# Reshaping a minibinder for a YokE-like PH domain protein

The target is a YokE-like PH domain-containing protein from Steroidobacteraceae.

Target sequence: MSDWPHSVIQAAVLQYIRSHLKQSDWSFTQLGVVHDALARVIQLNPGELCVVSCFIDGQRWYVMTTTRVFGIYRGTRFEFSPLHVRKCIWGDFKQEGRVQIEVAEVQLIGGDKVTLAYEAGFASIAPIYYERFWHTRYPTLPRD

Starting binder: MSKEYKTAREFVLANTAWTKSQGRIPTEDDVYLLKLAVMNLFPNLSKKEVKEQVKLIRKELRK

All structures and outcomes described here are computed predictions, not laboratory measurements.

## The surface around target Val8 and Ala12

The first design makes the changes F11Y+Y32K and comes out far behind the start in the prediction. Originally, Phe11 on the binder's first helix rests against target Val8, and Tyr32 on its second helix lies against target Arg137. The variant has no reliable placement, so any explanation is tentative: it may put a hydroxyl in a greasy spot, or bring two positive charges together.

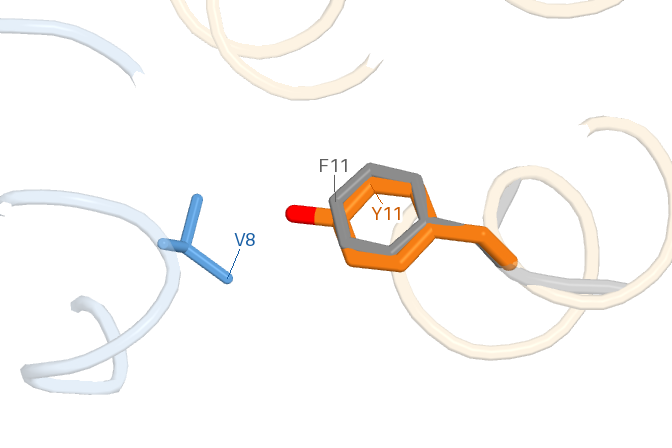
F11Y laid onto the earlier pose near target Val8, with the old side chain gray, the new one orange and target residues blue. Dashes in these pictures mark polar contacts in a single prediction; the text follows the consensus of the predictions, so the two can differ.

M1L+D30E+L36M is expected to reduce affinity sharply. In the starting binder, Met1 only grazes the target, Asp30 sits against target Trp4, and Leu36 nestles among target Ala12, Gln15, Tyr16 and Phe133. Longer side chains at 30 and 36 might fit poorly, but there is no dependable structure to show which change matters.

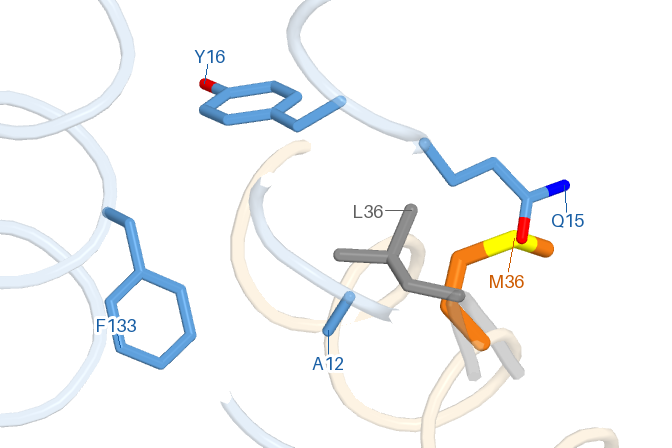
L36M among target Ala12, Gln15, Tyr16 and Phe133.

With A37L alone, the modelled interface deteriorates severely. Binder Ala37, on the second helix, just brushes target Val8, Ala11 and Ala12, and the leucine version finds no convincing way to dock. The alanine may mark a close approach between helices, with little room for more than a methyl group.

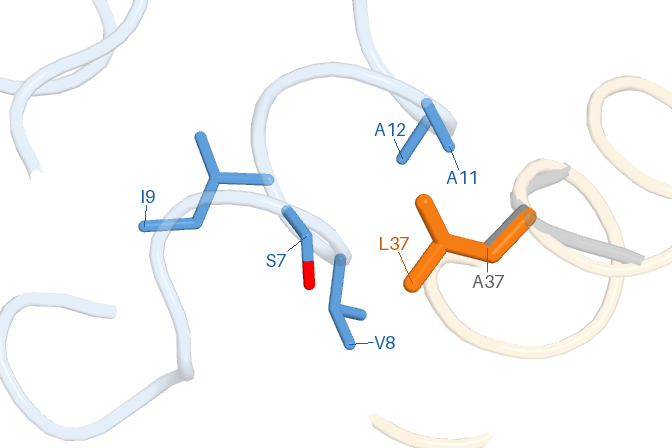
A37L laid onto the earlier pose, beside target Val8, Ala11 and Ala12.

The design with L34V+A37E is expected to be a much weaker binder, so the start remains the running best. Its placement is again uncertain. Valine may fall short of target Trp4, which binder Leu34 reaches, while glutamate would bring both bulk and charge to the nonpolar spot facing binder position 37.

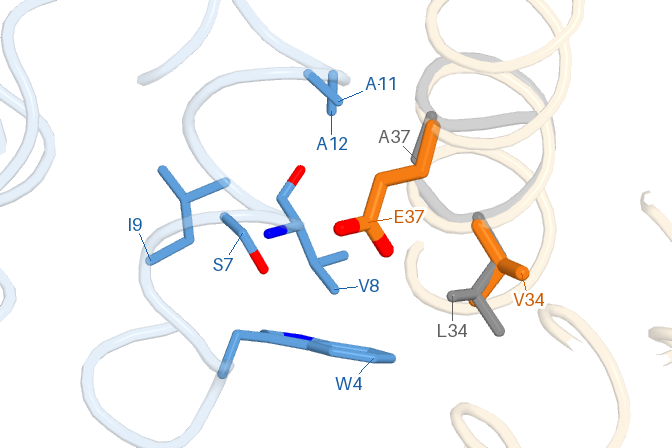
L34V+A37E laid onto the earlier pose, near target Trp4, Val8, Ala11 and Ala12.

## The target's Asp3–Pro5 loop

W18F+L33I comes out far ahead in the prediction and becomes the running best. On the binder's first helix, Phe18 covers target Asp3, Trp4 and Pro5, as tryptophan did. On the second, Ile33 keeps leucine's contact with target Trp4 and trades target Ala12 for Phe133. Isoleucine branches closer to the backbone and may fit better between these aromatic rings, though this design alone cannot separate the two changes.

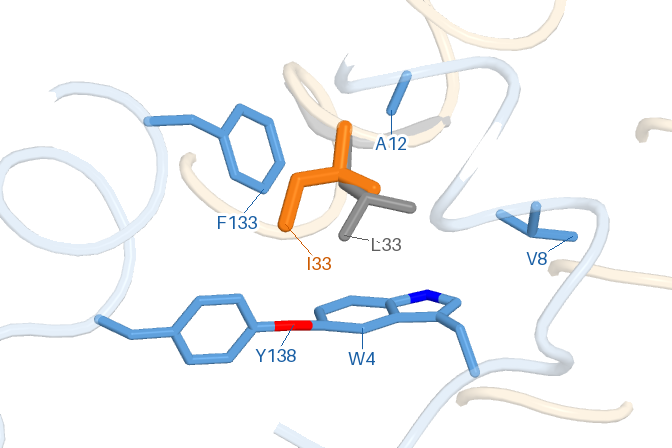
L33I with target Trp4, Val8, Ala12, Phe133 and Tyr138.

Adding T19I is expected to enhance affinity, and the change is kept. Thr19 on the binder's first helix hardly reaches target Trp4, whereas isoleucine presses against both Asp3 and Trp4. Elsewhere, binder Arg24 settles against target Asp3, and binder Asp30 gains a hydrogen bond to Trp4. A larger, nonpolar side chain probably helps seat this loop.

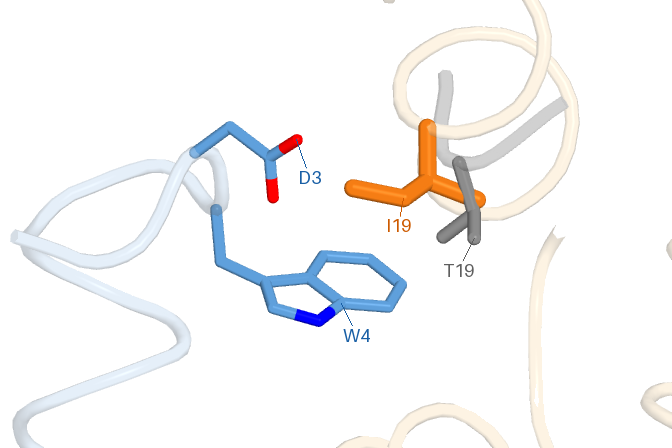
T19I beside target Asp3 and Trp4.

## Along the binder's second helix

I33V+L36Q+N40W falls behind the running best in the prediction. Binder Ile33 now lies against target Trp4 and Tyr138, and valine preserves both contacts. Binder Gln36 loses leucine's contact with target Phe133, while binder Trp40 extends beyond target Ala11 and Gln15 to Leu14 and Arg18. That extra reach may not make up for having less hydrophobic bulk at 33 and 36.

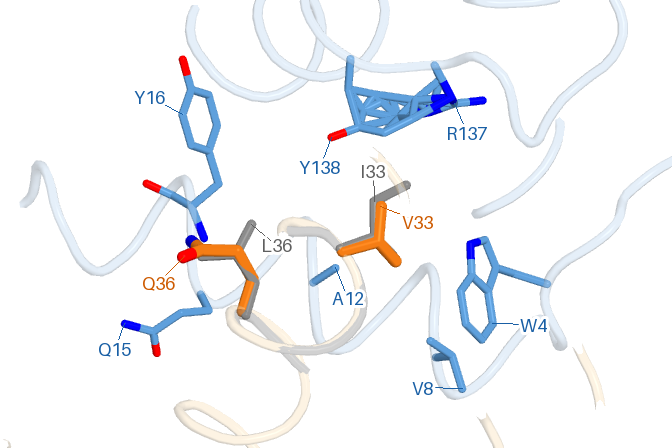
I33V+L36Q near target Trp4, Ala12, Gln15 and Tyr138.

K3R+Y32T leaves predicted affinity about the same and is not kept. Binder position 3 makes no lasting target contact with either side chain. Binder Thr32 still meets target Arg137, suggesting that a ring is optional there. Nearby, binder Asp29 also reaches Arg137, and binder Asn15 gains contact with target Trp4 as binder Phe18 loses it.

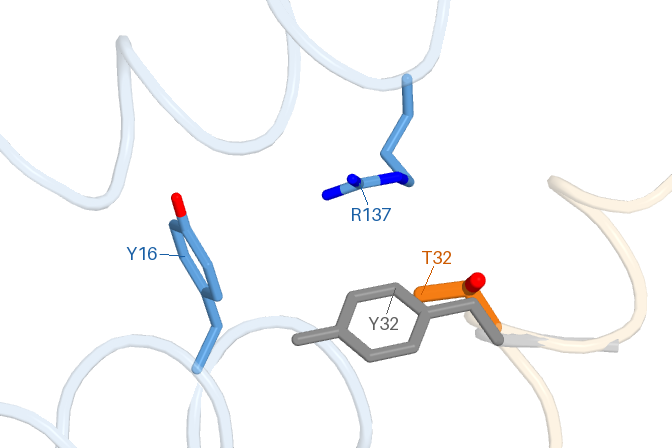
Y32T beside target Tyr16 and Arg137.

A37I is expected to reduce affinity greatly. The binder adopts a different pose, with Ile37 against target Trp4 instead of the Val8, Ala11 and Ala12 patch that alanine skims. Together with the leucine and glutamate designs, this suggests that the original arrangement cannot accommodate a large residue here.

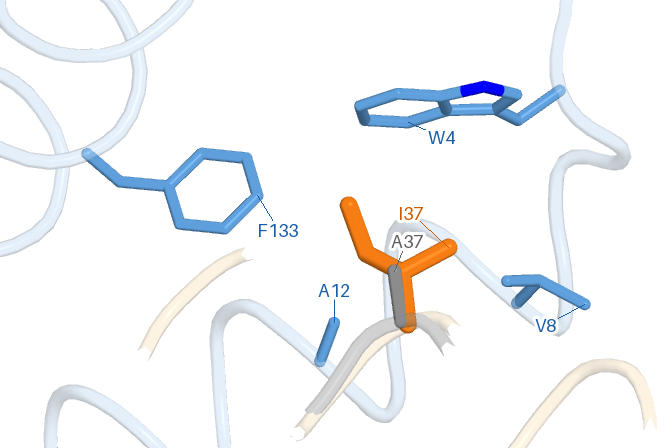
A37I with the old binder laid onto the new pose, near target Trp4, Val8, Ala12 and Phe133.

With Y32T+I33F+N40Y, the modelled interface deteriorates. Binder Phe33 adds target Val8, Ile9, Ala12, Phe133 and Pro139 to isoleucine's partners, and binder Tyr40 adds target Leu14 and Arg18. Meanwhile, binder Thr32 scarcely reaches target Arg137, and binder Ile19, Gln22 and Arg24 all lose their packing against target Asp3. The new rings may be prying the binder off that loop, gaining contact in one place at the expense of another.

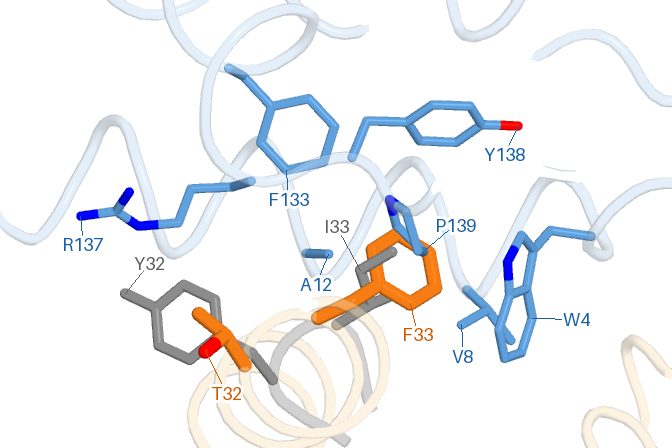
Y32T+I33F among target Trp4, Val8, Phe133, Arg137 and Tyr138.

## Around target Asp3, Trp4 and Arg137

N15M+Q22E+Y32D comes out level in the prediction, leaving the running best in place. Binder Met15 packs against target Val8, which asparagine only brushed, and binder Asp32 replaces tyrosine's packing with a salt bridge to target Arg137. However, binder Glu22 puts a negative charge beside target Asp3 where glutamine was neutral, and binder Ile19 loses contact with that aspartate. The gains and costs plausibly cancel.

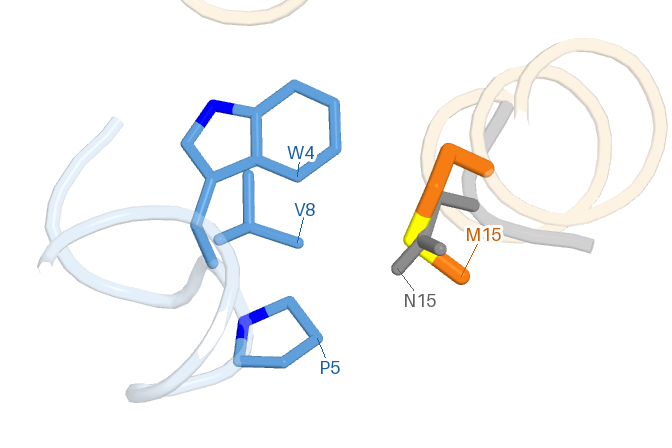
N15M beside target Trp4, Pro5 and Val8.

The reversal F18W makes little difference to expected affinity, so Phe18 stays. Phenylalanine rests on target Trp4 and Pro5, while tryptophan keeps Pro5 and donates a hydrogen bond to the backbone of target Asp3. Since the rings seem interchangeable here, L33I probably supplied most of the earlier gain from W18F+L33I.

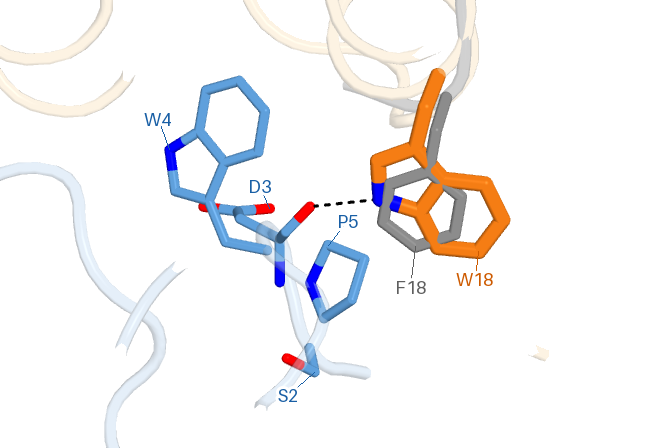
F18W beside target Ser2, Asp3, Trp4 and Pro5.

The modelled interface holds steady with D30I+Y32W, and neither change is carried forward. Binder Ile30 still touches target Trp4 but cannot form aspartate's hydrogen bond. Binder Trp32 spreads from target Arg137 onto Tyr16, Phe133 and Tyr138, which may compensate. Around target Trp4, binder Ile25 comes into contact as binder Phe18 drops away.

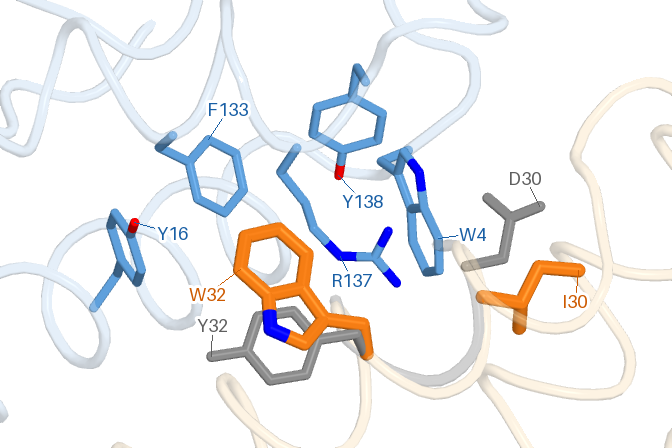
D30I+Y32W with target Trp4, Tyr16, Phe133, Arg137 and Tyr138.

The D30F design is expected to be a far weaker binder. The pose changes, and binder position 30 gives up its hydrogen bond and packing with target Trp4 for a glancing touch on target Thr136. Because the isoleucine design also lacks that bond yet holds its ground, the ring's size or shape is the likelier problem.

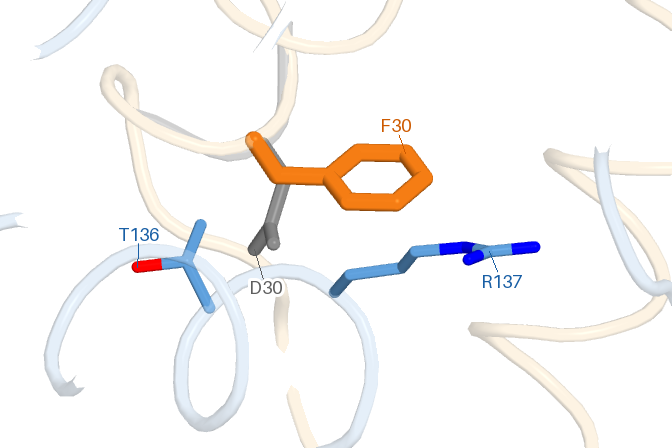
D30F with the old binder laid onto the new pose, near target Thr136 and Arg137.

With K3E+F18H+Q53L, the modelled interface improves, and all three changes join the running best. Binder His18 keeps phenylalanine's contact with target Pro5 and exchanges packing on Trp4 for a hydrogen bond to the Asp3 backbone. A compact polar ring may suit this loop, but tryptophan makes the same bond without a gain, so the contacts do not fully explain the result. Binder positions 3 and 53, on the first and third helices, have no persistent target contact before or after, though they could act indirectly.

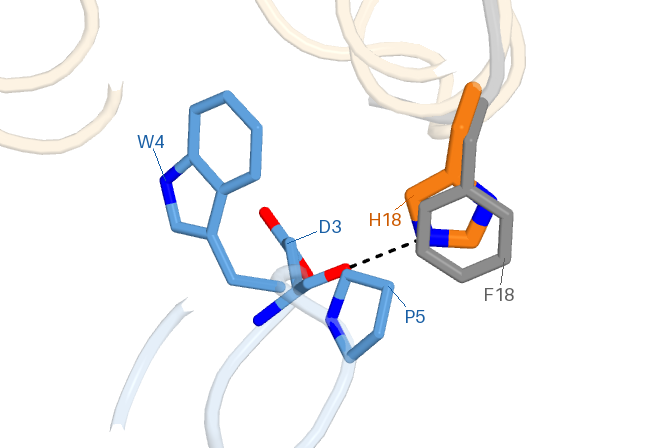
F18H beside target Asp3, Trp4 and Pro5.

Q22N+Y32V+L36W is expected to reduce affinity and is set aside. Binder Asn22 and Val32 retain the contacts with target Asp3 and Arg137, respectively, and binder Asp29 gains packing against Arg137. Binder Trp36 keeps leucine's partners, target Ala12, Gln15 and Tyr16, and adds Phe133 and Arg137. The bulky ring might crowd the site, but the contacts show no clear cause.

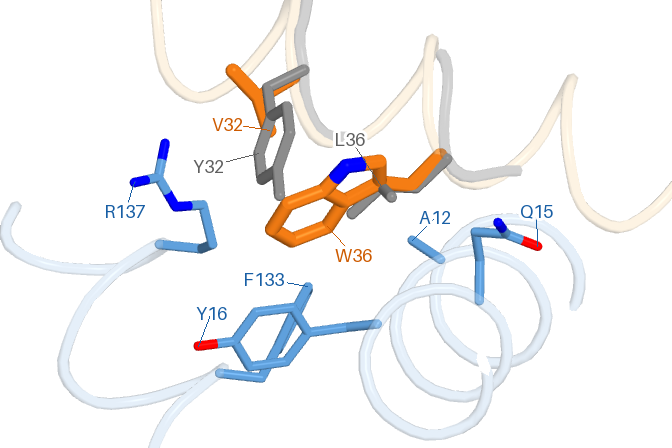
Y32V+L36W among target Ala12, Gln15, Tyr16, Phe133 and Arg137.

## The whole interface

The best design overall carries K3E+W18H+T19I+L33I+Q53L. It comes out far ahead of the start in the prediction, with a confidently modelled interface.

Final binder: MSEEYKTAREFVLANTAHIKSQGRIPTEDDVYILKLAVMNLFPNLSKKEVKELVKLIRKELRK

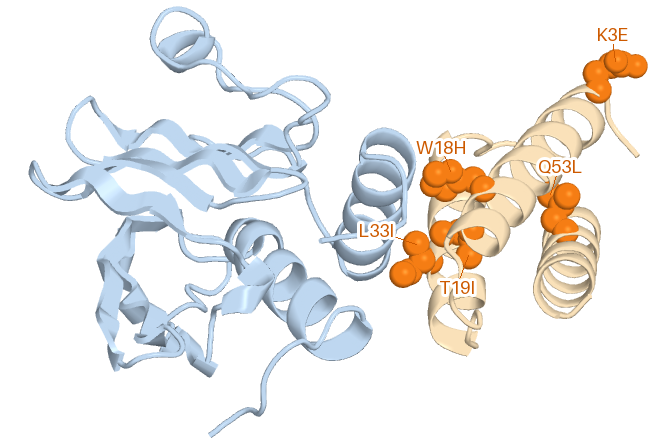
The final complex, with the target pale blue, the binder pale orange and side chains that differ from the start as orange spheres.

The predictions favor a binder that surrounds target Trp4 with aliphatic side chains: Ile19, Ile33 and Leu34, supported by a hydrogen bond from binder Asp30. Next door, binder His18 bonds to the backbone of target Asp3 and covers Pro5, though other aromatic rings also serve. Neutral Gln22 and positive Arg24 on the binder complete the hold on Asp3, where another negative charge seems best avoided.

Along the binder's second helix, the favored pattern is a medium-sized hydrophobic Leu36 against target Ala12, Gln15 and Tyr16, followed by a small Ala37 against target Val8. Binder Met39, Asn40 and Leu41 continue the interface over target Ala11 and Gln15. Binder Asp29 forms a salt bridge with target Arg137, while binder position 32 accepts tyrosine, threonine, aspartate or tryptophan in the combinations tried.

The clearest things to avoid are a large side chain at binder position 37 and phenylalanine at 30. Designs that include large rings at 33, 36 or 40 also fall behind, although always alongside other changes. Those rings touch more of the target, yet the predictions favor a close fit from moderately sized side chains.